Q: The target is a bacterial peptidase C39-like domain-containing protein: MSARWVTDSRGRSHYLLHQELAQSCGPACVAMAEQIYKQACLIDPEGRARQISQLYPGSFDPKNGTLATNLAYVLNHIGVPAYRSEGVAGTRIFDYFWYYCGERTPIIAHIAWAGGGGHFTLLKEIDRSTHRMLFYAPWYDVVEVDRRNLPNYNAGGGANGTLSGWMTITHR

The starting design is an 80-residue minibinder: SDEELRNLRLYFRVRMKAPDGRPVRMFLEVAYDPASGEFASMLPLPSGTSEIVRARSLADLRAAVRRKLEASDGELVVPR

Where do they meet?

A: The site includes the target's strand residues A3, W5, S13 and Y15, its Q39 to I43 loop, and R48 on a helix. All structures and binding effects here are computed, not measured.

Q: Binder S50, on the fifth strand, hydrogen-bonds to the target's Y15 and A3 backbone. What is the expected effect of S50->V?

A: It is expected to enhance binding. Valine gives up those bonds but rests against target M1, A3, R4 and Y15, suggesting that this patch favors nonpolar contact. This mutant becomes the parent sequence.

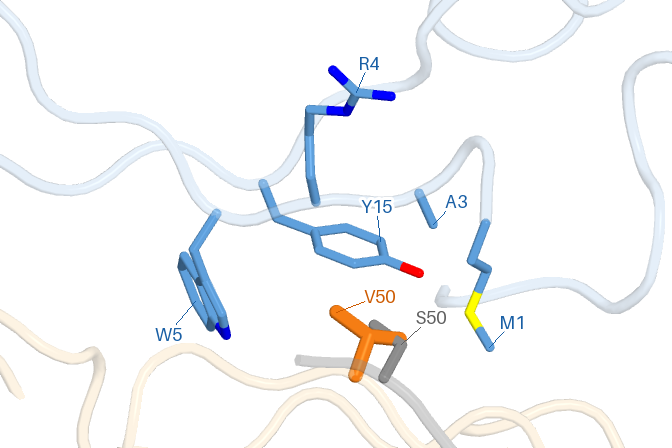
S50->V beside target M1, A3, R4 and Y15, with the old side chain gray, the new one orange and target residues blue. These views use one predicted model apiece and draw its polar contacts as dashes; the description keeps to bonds found in a majority of the models.

Q: Binder R22 bonds to the target's S13 backbone, E29 to its C41 and I43 backbone and R48, and L45 to W5, while P44 lies against W5, Y15 and C41. Are R22->I, E29->Q, P44->N and L45->A together harmful or helpful?

A: Very harmful, by prediction, with no reliable complex emerging. Losing the E29 salt bridge or proline's nonpolar ring could matter, but neither is isolated.

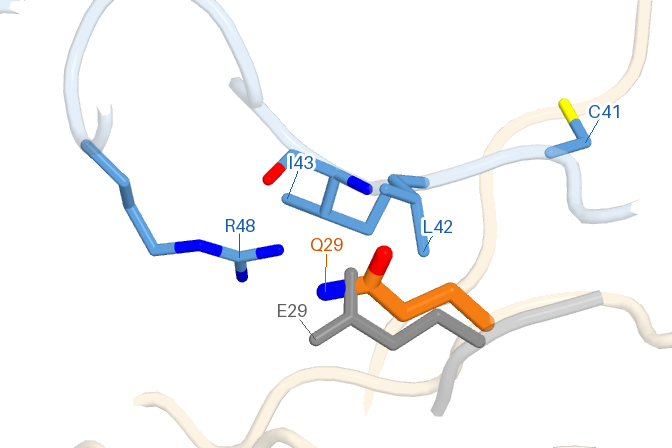
E29->Q, overlaid on the parent's pose, near target C41, L42, I43 and R48.

Q: Binder S72, on the second helix, has no lasting target contact. Is S72->N an upgrade?

A: More of a predicted sidegrade. Asparagine also stays clear of the target, and the parent sequence is unchanged.

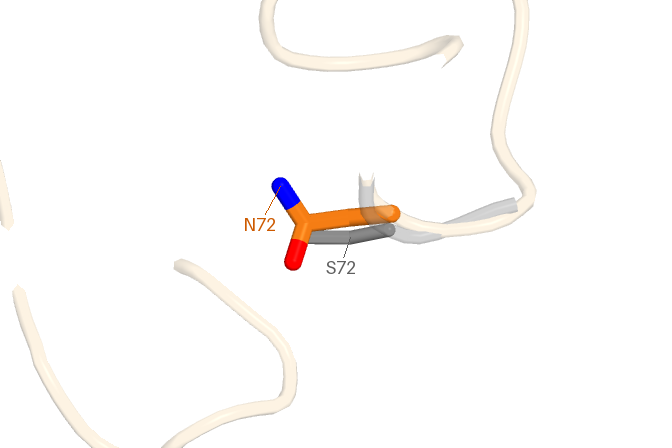
S72->N, with no target residue close enough to draw.

Q: Binder M26, on the second strand, grazes target Q39 and C41. Would binding suffer with M26->A?

A: It is predicted to hold steady. Alanine grazes the same pair, so the long side chain seems dispensable. Binder L28 replaces M42 against target C41. The substitution is not kept.

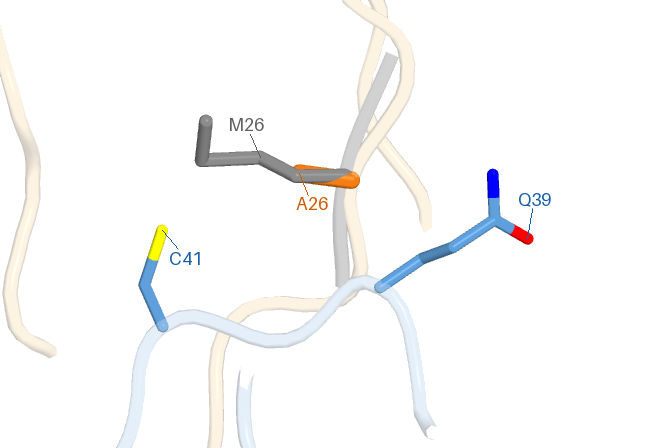
M26->A near target Q39 and C41.

Q: Binder Y11 skims target A40 and L42, loop residue D20 touches R12 and bonds to S13, M42 contacts M1 and C41, and L45 bonds to W5. How do Y11->F, D20->N, M42->E and L45->M rate for affinity?

A: Strongly negative in the prediction, which finds no dependable binding arrangement. A charge on M42's nonpolar patch may contribute, as may altering D20's hydrogen bonding.

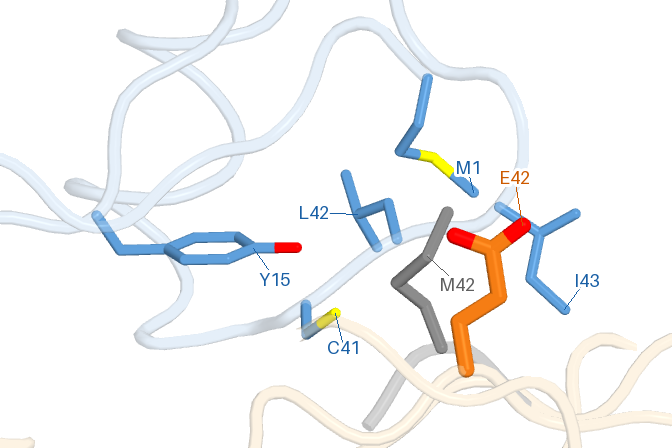
M42->E near target M1, Y15, C41, L42 and I43.

Q: Binder L5, on the first helix, makes no regular target contact. Could L5->D boost binding?

A: No, predicted binding stays level. D5 remains off the interface. Binder R9 gains a salt bridge to target E34 but approaches the positive K38 and R48, perhaps cancelling the benefit. The parent sequence stays.

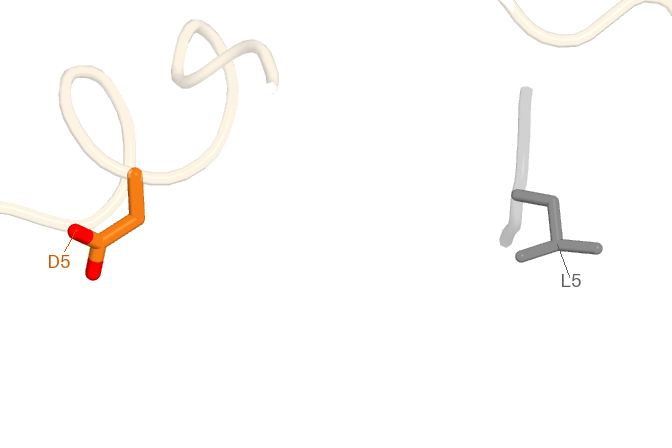
L5->D, with the old binder overlaid on the new pose and no target residue in range.

Q: Binder A18 touches target W5, D20 holds S13, L45 bonds to W5 through its backbone, and I52 touches M1. What should A18->D, D20->G, L45->G and I52->L do?

A: They are expected to diminish binding sharply. G20 loses both hydrogen bonds to target S13, binder P19 and R22 lose hold of it too, and L52 leaves M1. D18 puts a charge against W5, while G45 keeps the backbone bond. The loosened grip on S13 is a plausible cause, among several.

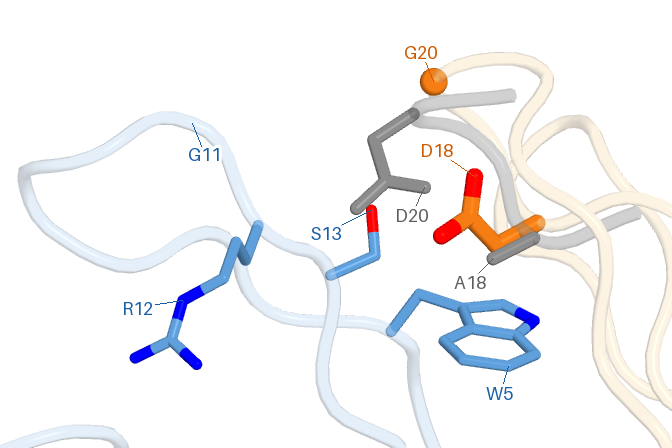
D20->G and A18->D near target W5, G11, R12 and S13.

Q: Binder M26 brushes target Q39 and C41, while S72 and loop residues V77 and V78 lack steady contacts. Do M26->A, S72->N, V77->L and V78->K harm or help?

A: They are predicted to help, and this mutant becomes the parent sequence. A26 only brushes Q39, and the other three stay away from the target. Binder L28 takes over C41 from M42, but that also happens with M26->A alone, without benefit. The contacts do not explain the gain.

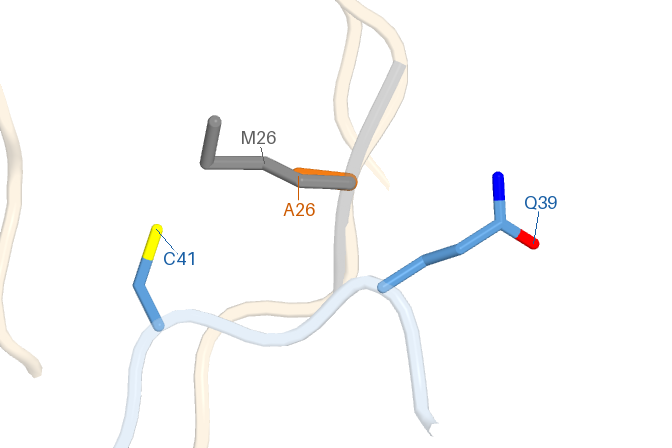
M26->A near target Q39 and C41.

Q: Binder Y11 skims target A40 and L42, A18 touches W5, E29 pairs with R48, and A31 touches I43. Do Y11->F, A18->P, E29->L and A31->S make an upgrade?

A: No, a steep predicted downgrade, with the binder's placement uncertain. Leucine cannot form the salt bridge, and proline may distort the first strand. Either could contribute.

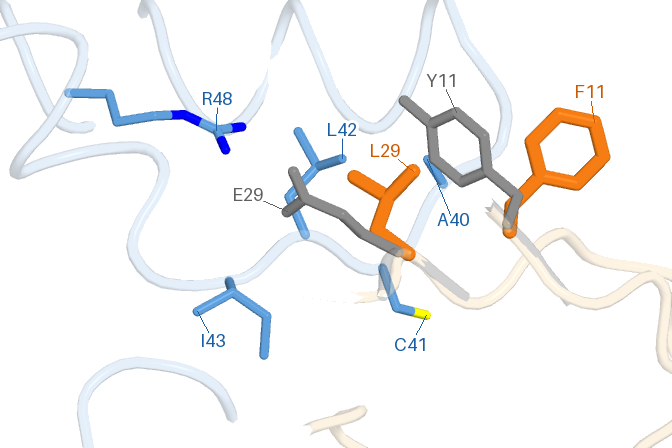
E29->L and Y11->F, overlaid on the parent's pose, near target A40, L42, I43 and R48.

Q: Binder D20 holds target S13, L28 contacts C41, L45 bonds to W5, and V50 sits against A3, R4 and Y15. Would binding suffer with D20->S, L28->I, L45->V and V50->I?

A: Yes, severely, according to the prediction, which yields no convincing complex. Three swaps preserve nonpolar character but change shape, and serine removes D20's charge. Their effects cannot be separated.

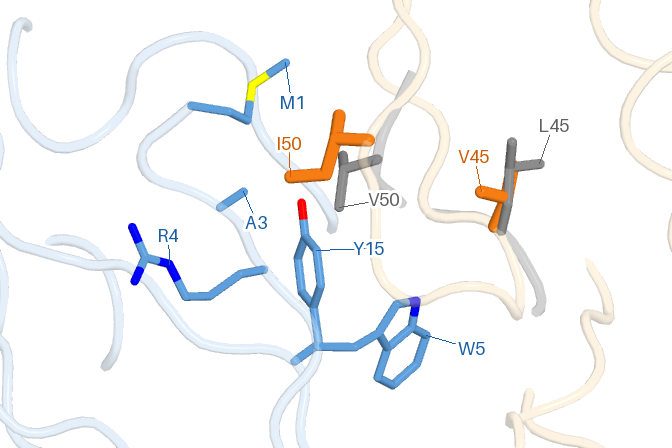
V50->I and L45->V, overlaid on the parent's pose, near target A3, R4, W5 and Y15.

Q: Binder A26 grazes target Q39, V50 contacts A3, R4 and Y15, and S57 and K78 lack steady contacts. How do A26->M, V50->S, S57->T and K78->V rate?

A: Strongly negative for predicted affinity. S50 offers just a hydrogen bond to target Y15, M26 grazes Q39 and C41, and T57 and V78 stay clear. Losing valine's packing is a likely contributor, given the earlier gain from S50->V alone.

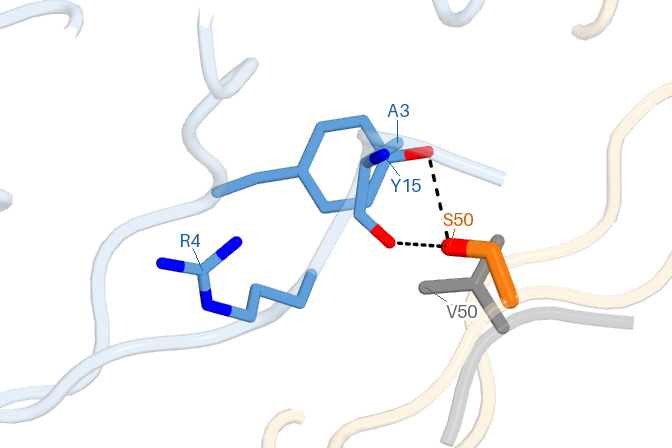
V50->S near target A3, R4 and Y15.

Q: Binder Y11 skims target A40 and L42, D20 holds S13, and A18 and P44 touch W5, with P44 also reaching Y15 and C41. Could Y11->N, A18->G, D20->N and P44->Q boost binding?

A: No, predicted binding falls greatly, and no trustworthy arrangement appears. Removing a methyl group and a proline ring may strip nonpolar cover from W5, though the other substitutions could share the blame.

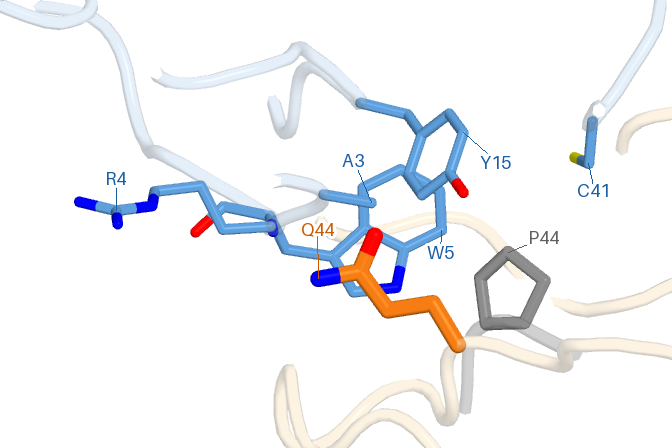
P44->Q, overlaid on the parent's pose, near target W5, Y15 and C41.

Q: Binder P19 touches target W5 and S13, E29 pairs with R48, S41 grazes I43, and L45 bonds to W5. What is expected from P19->A, E29->D, S41->V and L45->E?

A: Much weaker binding is expected, with no well-defined complex. Aspartate keeps the charge but may be too short for E29's bonds, and alanine may loosen the P19 loop.

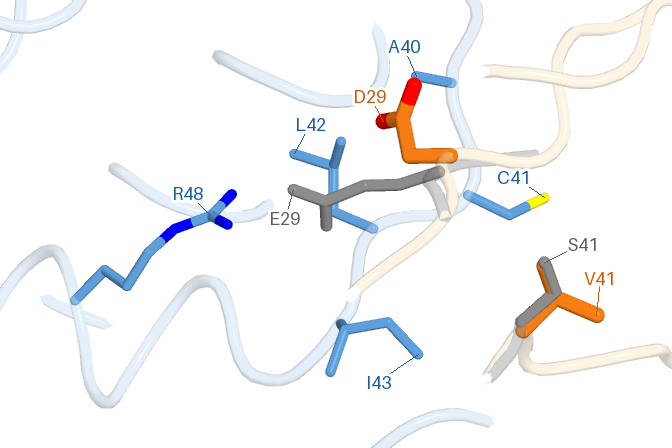
E29->D and S41->V, overlaid on the parent's pose, near target C41, L42, I43 and R48.

Q: Binder A18 touches target W5, T49 grazes it, D20 holds S13, and M42 contacts M1 and I43. Are A18->V, D20->E, M42->I and T49->I harmful or helpful?

A: Very harmful in the prediction, which cannot place the binder reliably. Glutamate may overshoot S13, or the added bulk may crowd W5.

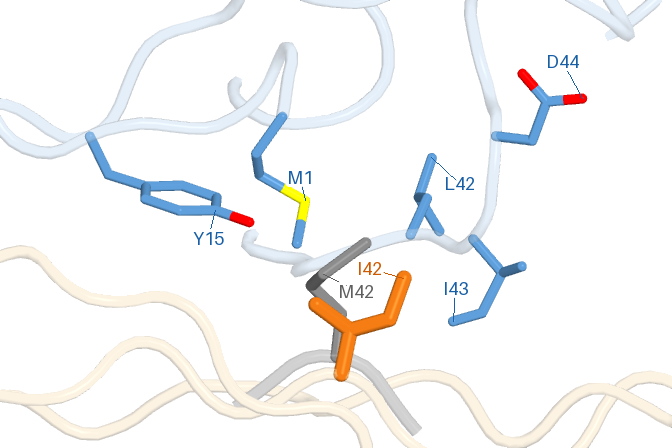
M42->I, overlaid on the parent's pose, near target M1, Y15, L42 and I43.

Q: Binder M42, on the fourth strand, contacts target M1 and I43. Is M42->I alone an upgrade?

A: No, a predicted sidegrade, and it is not kept. Isoleucine contacts target C41, L42 and I43, apparently an even trade. The previous mutant's loss therefore probably involves its other substitutions.

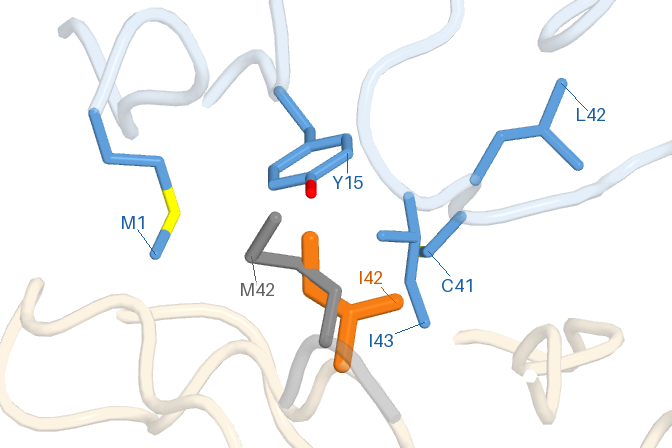
M42->I near target M1, C41, L42 and I43.

Q: Which design comes out best?

A: The one carrying M26->A, S50->V, S72->N, V77->L and V78->K, predicted to bind far better than the start, with a confidently modelled interface: SDEELRNLRLYFRVRMKAPDGRPVRAFLEVAYDPASGEFASMLPLPSGTVEIVRARSLADLRAAVRRKLEANDGELLKPR

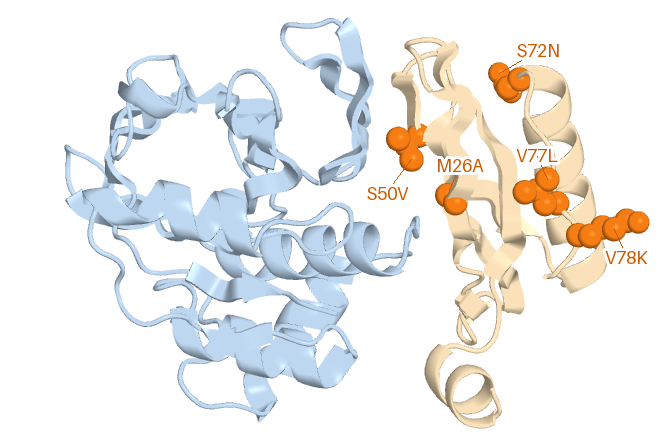
The final complex, target pale blue and binder pale orange, with side chains that differ from the start as orange spheres.

Q: What does this target want from a binder?

A: The predictions favor valine over serine at binder position 50, against target A3, R4 and Y15, the only gain traced to one substitution. They favor keeping nonpolar binder residues M16, A18, P19 and P44 around target W5, and D20 and R22 bonded to target S13. Binder F27 and E29 pair backbones with the target's Q39 and C41, E29's carboxylate meets target R48, and L45's backbone holds target W5. Binder position 42 accepts methionine or isoleucine, and 26 methionine or alanine.

The predictions argue against changing several contact residues at once, even conservatively. Every mutant altering binder A18, D20, E29, P44 or L45 fares far worse, though always with other substitutions, so their individual importance remains an inference.